The target was a cupin domain-containing protein from Staphylococcus.

Target sequence: MTINIRLKENLEEIIHYPDSLWQHIMLHTQLDQTILGYIPLHWHNDLQLMVVTCGTIQIEIANQTVVLKKDQALFINTNVVHKIEGLEADTSFYCWNIGLPDATDYVNYKYVNQIINTLDKHPYMKINGVNVEEKILIEKIKNVGELFEAKDKHCQLNILSEYYIV

Starting nanobody binder, numbered sequentially along the chain: QVQLQESGGGLVQPGGSLRLSCAASGSVSSILLLGWYRQAPGKQREQVATIDSNGHALYADSVKGRFTISRDNAKNTVYLQMNSLKPEDTAVYYCNAFSYGKGGRPTESWGQGTQVTVSS

In silico complex, binder last:
């Protein structure tokens, strides 16, 4: 399957959420199967959590370069510009984008705002998976990916429970 | 902050050519895209061409094949070569920089604009 990212002229990604009340998207991306072979420079108003499942990626972010190996994760704050390239063949990762509620449609996503406030001014945070807490977090990201792929009708409630444990 | 200075506008006959230049200064290492926009009287500003640091360019459909954007990274300067000019190309042309801003988030800078007039 070819992955096609839609961008505005200012590099903002155009994201289509399948559920207007719970705005998040999970993808398992295979870089070799994308149109460009990489994810071009872009930004979006979602929080992004990602974990490498195979190979190694290089991310240009906040005018810095970050390398993620298998089972390492990166948390990207809202509106932070980034670019993702593979450093080897057969590179893949889960990418979980969590959209912010529209101010006019804000309902009960207060805990998403608490996560954003905890990140404060950090543009990103690398999670190396070297201690127990980091391993648990990485496994929870993978669990969210499995729930999306299973199309569980209770998916939103299970995903919310992963937020609170974090 | 990025500052932008345009030059090269002027009056030209239909079918003629002009080359616009835009020199960037200040926080130039933060620049992600450089580009040209234009605004004709009574119309909204529209994208003409953009170019990233690797030289990858995008063009509006109305200028493809006639305009070429290029970039000299050593001089932090972007150029717009405009060939086969038409009266419809008459506009104020603005240079734009899209850059890393605070917290790694995007910010934009605009030049003051340079007038291009194509008159028959």
């Amino acid at each position: 399957m070819t992955i096609n990212i839609r961008l505005k002229e200012n590099l903002e990604e155009i994201i289509h959420y399948p559920d207007s009340l719970w705005q998040h998207i999970m993808l398992h991306t295979q870089l070799d199967q994308t149109i460009l072979g990489y994810i071009p420079l872009h930004w979006h108003n979602d929080l992004q959590l990602m974990v490498v499942t195979c190979g190694t990626i290089q991310i240009e972010i906040a005018n810095q370069t970050v390398v993620l190996k298998k089972d390492q994760a990166l948390f990207i704050n809202t509106n932070v510009v980034h670019k993702i390239e593979g450093l080897e063949a057969d590179t893949s990762f889960y990418c979980w984008n969590i959209g912010l509620p529209d101010a006019t449609d804000y309902v009960n996503y207060k805990y998403v705002n608490q996560i954003i406030n905890t990140l404060d001014k950090h543009p990103y945070m690398k999670i190396n998976g070297v201690n127990v807490e980091e391993k648990i977090l990485i496994e929870k990201i993978k669990n969210v990916g499995e729930l999306f792929e299973a199309k569980d009708k209770h998916c939103q409630l299970n995903i919310l429970s992963e937020y609170y444990i974090v | 902050q990025v500052q932008l200075q345009e030059s090269g506008g002027g009056l030209v006959q239909p079918g003629g050519s002009l080359r616009l230049s835009c020199a960037a200064s200040g926080s130039v290492s933060s620049i992600l895209l450089l580009g040209w926009y234009r605004q004709a009287p009574g119309k909204q500003r529209e994208q003409v061409a953009t170019i990233d640091s690797n030289g990858h360019a995008l063009y509006a459909d109305s200028v493809k094949g006639r305009f070429t954007i290029s970039r000299d990274n050593a001089k932090n300067t972007v150029y717009l070569q405009m060939n086969s000019l038409k009266p419809e190309d008459t506009a104020v042309y603005y240079c734009n920089a899209f850059s890393y801003g605070k917290g790694g988030r995007p910010t934009e800078s605009w030049g003051q604009g340079t007038q291009v007039t194509v008159s028959s």

All structures and binding outcomes were computed from models of the interface, not measured.

## Mutant 1: G104T

The binder's Gly104, in CDR3, formed a backbone-to-backbone hydrogen bond with target Val81. The G104T replacement was predicted to weaken affinity greatly. No reliable pose emerged, perhaps because a branched side chain could not fit where the backbones met.

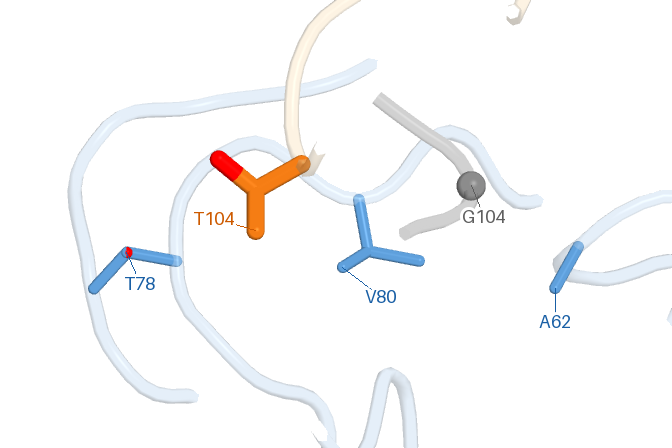
G104T overlaid on the earlier pose, with the old residue gray, the new one orange and target Ala62, Thr78 and Val80 blue. In every panel, a dashed line is a polar contact in that particular model; only those that persist from model to model count as bonds in the text.

## Mutant 2: L32K, L33F, R105K

In CDR1, Leu32 lay against target Leu41 and Val81, and Leu33 against Leu11. In CDR3, Arg105 hydrogen-bonded to target Thr78, including its backbone, and rested on Asn79 and Val80. For this mutant, predicted binding deteriorated sharply, leaving no dependable pose. Placing a charge against nonpolar residues was one possible cause among several.

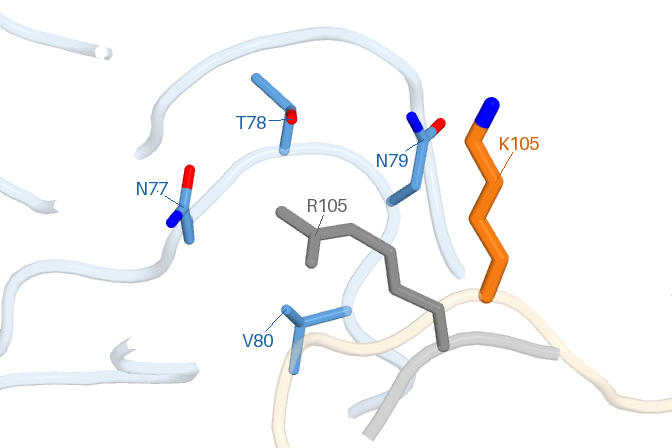
R105K overlaid on the earlier pose, near target Asn77, Thr78, Asn79 and Val80.

## Mutant 3: G104P

Proline replaced the binder glycine that paired with target Val81. The modelled grip loosened severely, and the binder could not be placed with confidence. Like threonine, proline probably disturbed a close backbone approach that suited glycine.

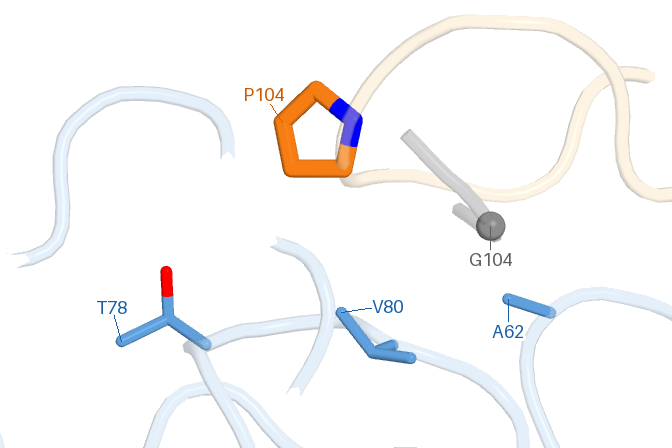
G104P overlaid on the earlier pose, near target Ala62, Thr78 and Val80.

## Mutant 4: S30N, L32A, S53T

In CDR1, Ser30 grazed target Asn63 and Leu32 contacted Leu41 and Val81, while Ser53 in CDR2 had no stable partner. With these replacements, the binder was predicted to bind much more tightly, and all three were carried forward.

Binder Asn30 and the Ser29 backbone now hydrogen-bonded to target Asn63. Ala32 only brushed target Leu41, and Thr53 remained unengaged. Binder Asp52 gained a salt bridge to Lys83, and Tyr37 a hydrogen bond to the backbone of target Glu9, which binder Gln47 no longer touched. The added polar pairings plausibly explained the gain, but no single replacement could be credited.

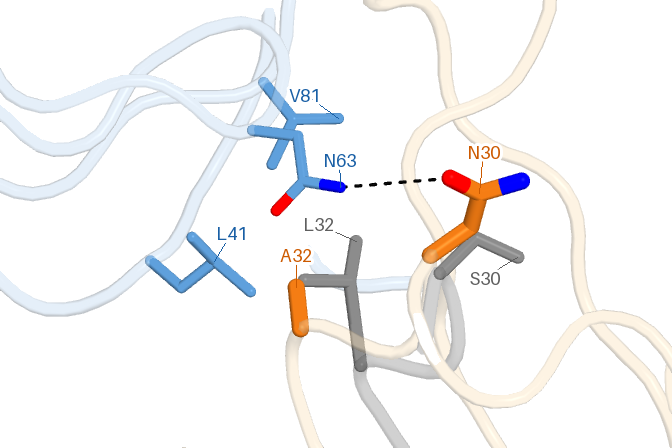
L32A and S30N with target Leu41, Asn63 and Val81.

## Mutant 5: N30H, Y100L, E108T

Binder Asn30 bonded to target Asn63. In CDR3, Tyr100 covered target Ile61, Ala62, Asn63 and Val81, and Glu108 skimmed Asn10. Under these replacements, computed affinity went down.

His30 had no lasting contact, Leu100 retained only target Val81, and Thr108 remained marginal. Binder Trp110 reached Glu9, but Ser29, Tyr37 and Arg105 each lost a hydrogen bond. Weaker engagement around target Asn63 probably contributed.

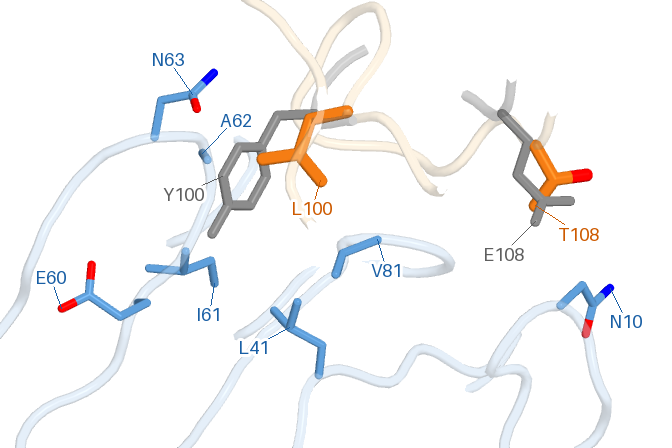
Y100L and E108T with target Asn10, Ile61, Ala62, Asn63 and Val81.

## Mutant 6: N30L, D52S, F98E

Binder Asn30 and Asp52 paired with target Asn63 and Lys83, while Phe98 in CDR3 sat against Leu11, Leu41 and Val81. These replacements were predicted to weaken affinity drastically, and no trustworthy pose remained. Removing polar partners and putting a carboxylate on a hydrophobic patch could both have been costly.

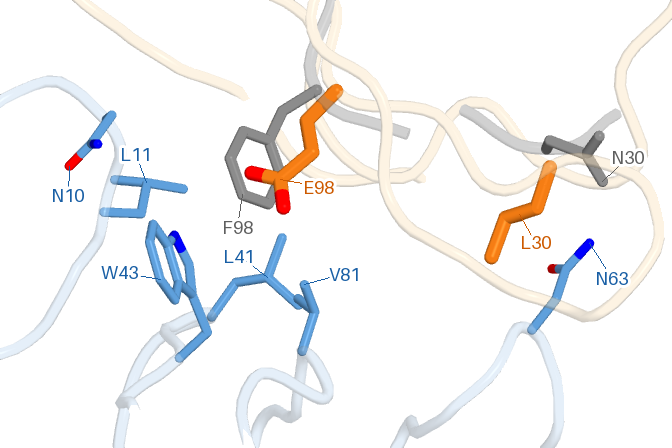
F98E and N30L overlaid on the earlier pose, near target Leu11, Leu41, Asn63 and Val81.

## Mutant 7: D52S, L58Q, G104A

In CDR2, Asp52 bridged to target Lys83 and Leu58 leaned on Leu36, while binder Gly104 paired with Val81. Predicted binding deteriorated markedly, without a well-defined pose. The result fitted a need for glycine at 104, although the lost charge or hydrophobic contact might have sufficed.

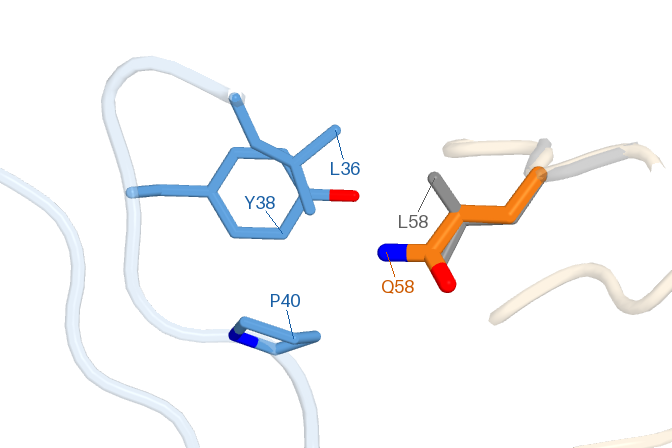
L58Q overlaid on the earlier pose, near target Leu36, Tyr38 and Pro40.

## Mutant 8: F98S, G103S, R105G

Within CDR3, Phe98 contacted the target's hydrophobic patch, Gly103 brushed Val80 and Pro123, and Arg105 bonded to Thr78. The computed grip loosened greatly, and the model settled on no convincing pose. Losing two large side chains probably stripped away much of the loop's contact surface.

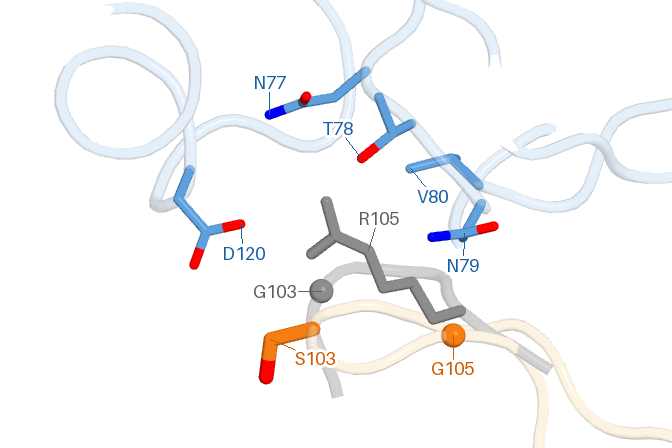
R105G and G103S overlaid on the earlier pose, near target Thr78, Asn79, Val80 and Asp120.

## Mutant 9: Y100H

Binder Tyr100 lay across target Ile61, Ala62, Asn63 and Val81. With Y100H, the binder appeared in the model to bind far less tightly.

Histidine touched the same residues, so local contacts did not explain the drop. Elsewhere, binder Asp52 and Thr53 gained hydrogen bonds to Tyr38 and Lys83, but the Asp52 salt bridge and the Ser29 and Tyr37 hydrogen bonds disappeared. The smaller ring may have seated the binder differently.

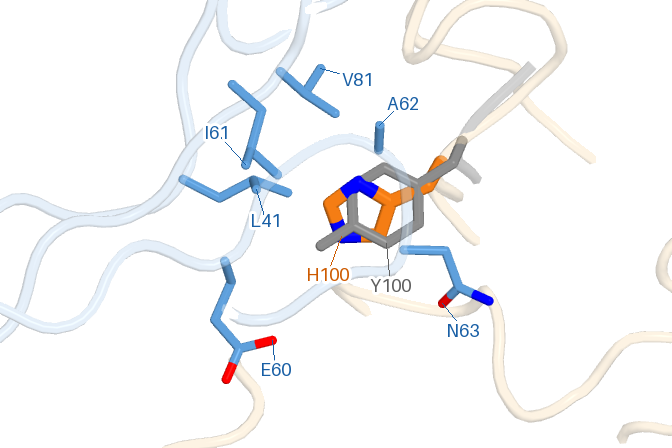
Y100H with target Ile61, Ala62, Asn63 and Val81.

## Mutant 10: N54S

Asn54 in CDR2 made only glancing contact with target Glu60, Lys83 and Glu85. Under N54S, predicted affinity went up, and this mutant became the best design so far. Ser54 hydrogen-bonded to both Lys83 and Glu85. Its compact hydroxyl, able to donate and accept, probably fitted this oppositely charged pair better than the longer amide.

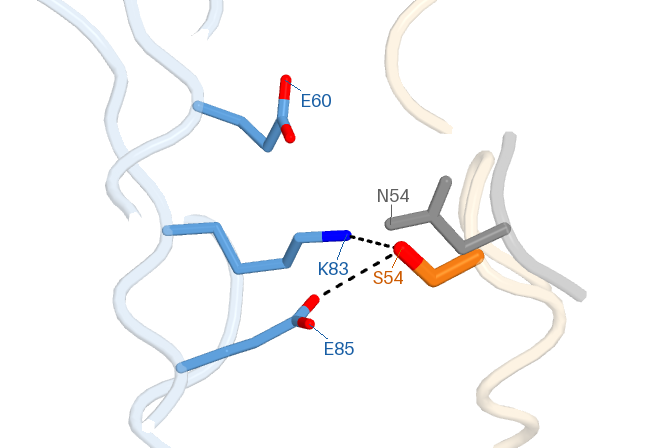
N54S with target Glu60, Lys83 and Glu85.

## Mutant 11: N30S, L33Q, A57T

Binder Asn30 bonded to target Asn63, Leu33 contacted Leu11, and Ala57 in CDR2 had no consistent partner. These replacements left predicted affinity about the same and were not retained.

Ser30 merely grazed Asn63, Gln33 shifted to target Leu41, and Thr57 stayed free. Binder Phe98 regained Leu41 and Val81, possibly compensating. The Asn30 hydrogen bond thus seemed dispensable in this combination.

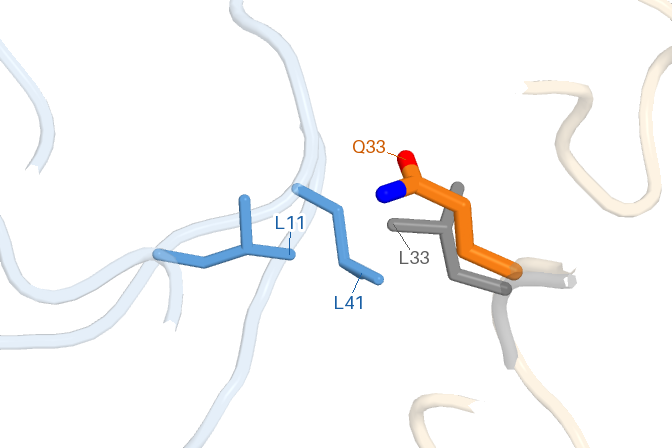
L33Q with target Leu11 and Leu41.

## Mutant 12: S29H, Y100L, G104W

The backbones of binder Ser29 and Gly104 bonded to target Asn63 and Val81, and Tyr100 touched both. Modelled binding deteriorated steeply, with no credible pose. Tryptophan at a position that had rejected smaller side chains was a likely, though unisolated, cause.

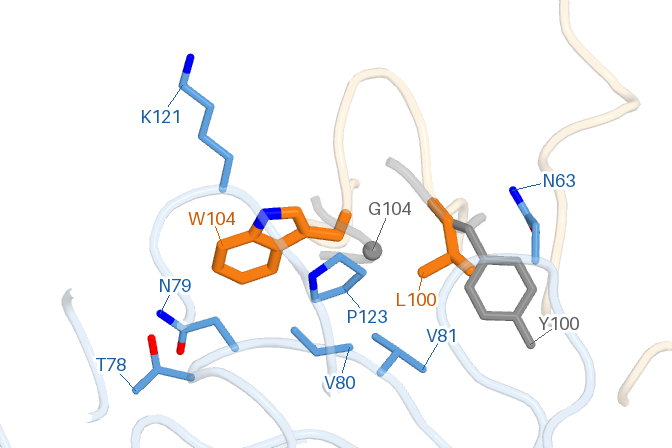
G104W and Y100L with target Asn63, Thr78, Val80, Val81 and Pro123.

## Mutant 13: S54V

The binder's Ser54 hydrogen-bonded to target Lys83 and Glu85. The predicted grip of the S54V mutant loosened. Valine, lacking a hydroxyl, only skimmed Lys83, which supported a role for serine's hydrogen bonds. Binder Arg45 also lost a salt bridge to target Glu9 as Gln47 gained a backbone hydrogen bond there, and Phe98 traded Asn10 for Val81.

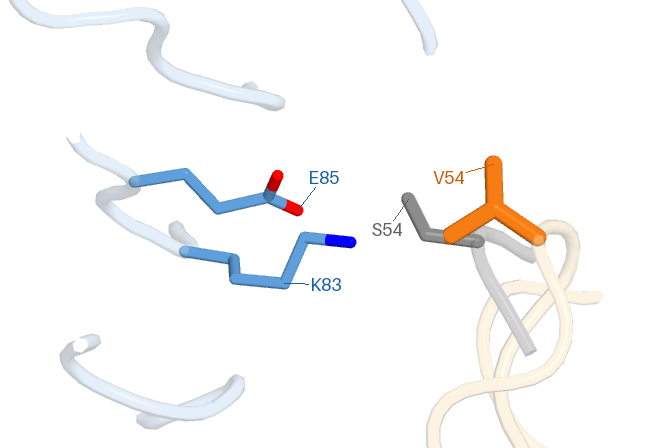
S54V with target Lys83 and Glu85.

## Mutant 14: R105N

Binder Arg105 bonded to target Thr78 and stretched along Asn79 and Val80. With R105N, the binder was expected to bind less tightly. Asn105 kept only Asn79, presumably being too short to reach Thr78. Binder Phe98 gained Val81, while Ser54 lost its bond to Glu85.

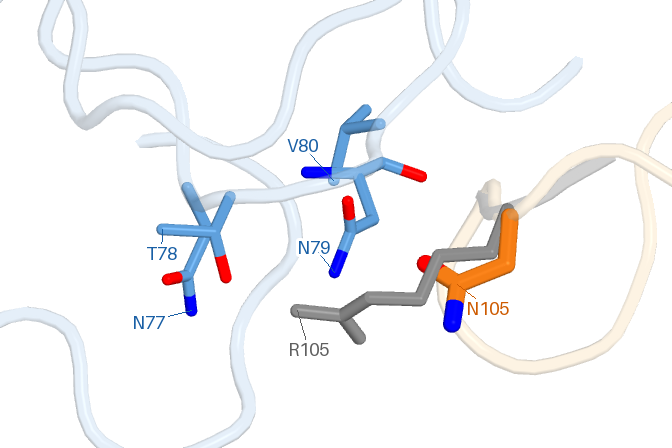
R105N with target Asn77, Thr78, Asn79 and Val80.

## Mutant 15: N30L, H56M, R105Q

Binder Asn30 and Arg105 bonded to target Asn63 and Thr78, while His56 in CDR2 rested on Tyr38 and bonded to Glu85. Under these replacements, computed affinity fell heavily, and the pose became uncertain. Polar contacts in all three loops were probably disrupted together.

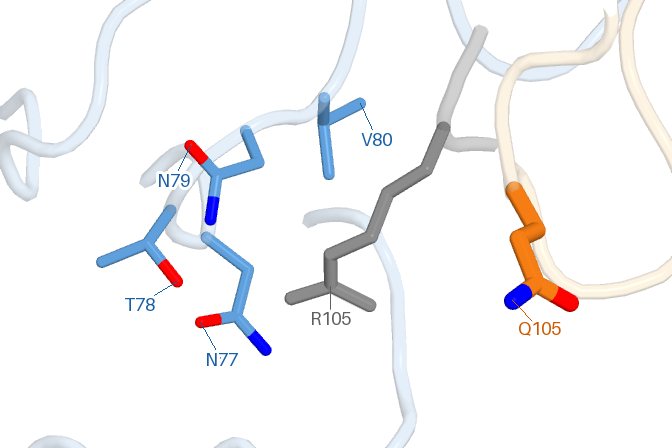
R105Q overlaid on the earlier pose, near target Asn77, Thr78, Asn79 and Val80.

## Mutant 16: F98M

In the best design so far, Phe98 contacted target Asn10 and Leu11. F98M left predicted affinity essentially as it was and was not adopted. Methionine kept both contacts, and binder Gln47 gained a backbone hydrogen bond with Glu9. An aromatic ring therefore seemed unnecessary.

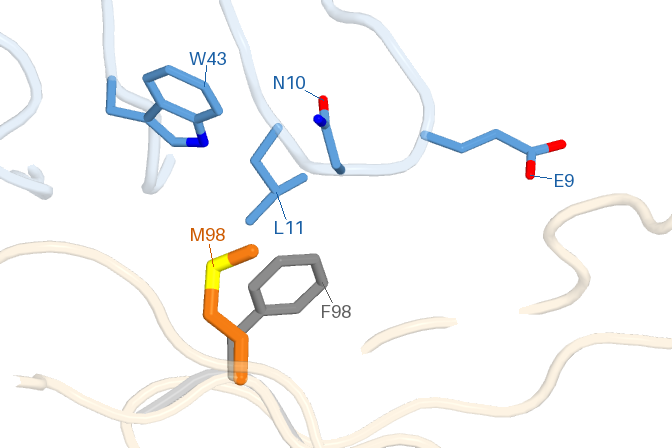
F98M with target Glu9, Asn10, Leu11 and Trp43.

## Mutant 17: F98L

Leucine replaced the same binder phenylalanine beside target Asn10 and Leu11. Predicted binding persisted roughly unchanged, so phenylalanine stayed. Leu98 kept only Leu11, and binder Ser54 lost its bond to Glu85. Hydrophobic contact with Leu11 appeared to be enough here.

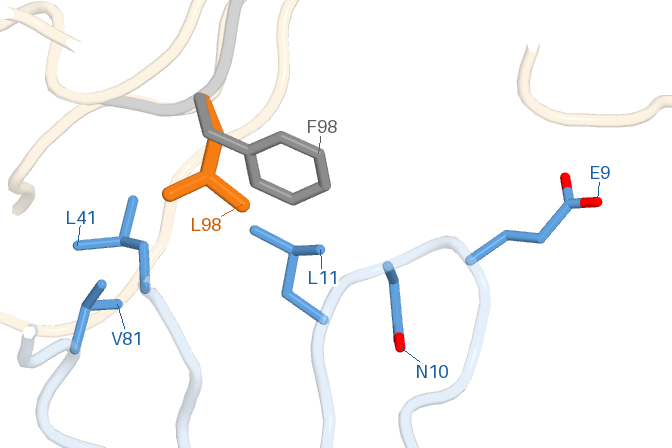
F98L with target Asn10, Leu11, Leu41 and Val81.

## The final design and the target's preferences

The best design overall was mutant 10, carrying S30N, L32A, S53T and N54S. It had a confidently modelled interface and was predicted to bind far more tightly than the starting nanobody.

Final sequence: QVQLQESGGGLVQPGGSLRLSCAASGSVSNIALLGWYRQAPGKQREQVATIDTSGHALYADSVKGRFTISRDNAKNTVYLQMNSLKPEDTAVYYCNAFSYGKGGRPTESWGQGTQVTVSS

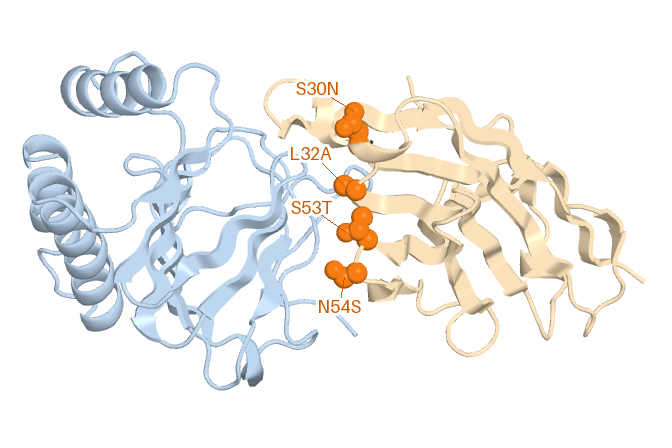
The final complex, with the target pale blue, the binder pale orange and the changed side chains as orange spheres.

In CDR3, the predictions favored Gly104 for backbone pairing with target Val81, the broad Tyr100 ring over Ile61 to Asn63, and the long Arg105 side chain reaching Thr78. Binder position 98 accepted phenylalanine, methionine or leucine against Leu11.

In CDR2, they favored a small hydroxyl at 54 for target Lys83 and Glu85. Binder Asp52, His56 and Leu58 supplied charged, hydrogen-bonding and hydrophobic contacts, but were never tested alone. In CDR1, Asn30 facing target Asn63 and a small Ala32 facing Leu41 were supported only as part of a group.

The predictions argued against replacing Gly104, shrinking Tyr100 or Arg105, or making position 54 nonpolar, and more tentatively against polar residues at 98.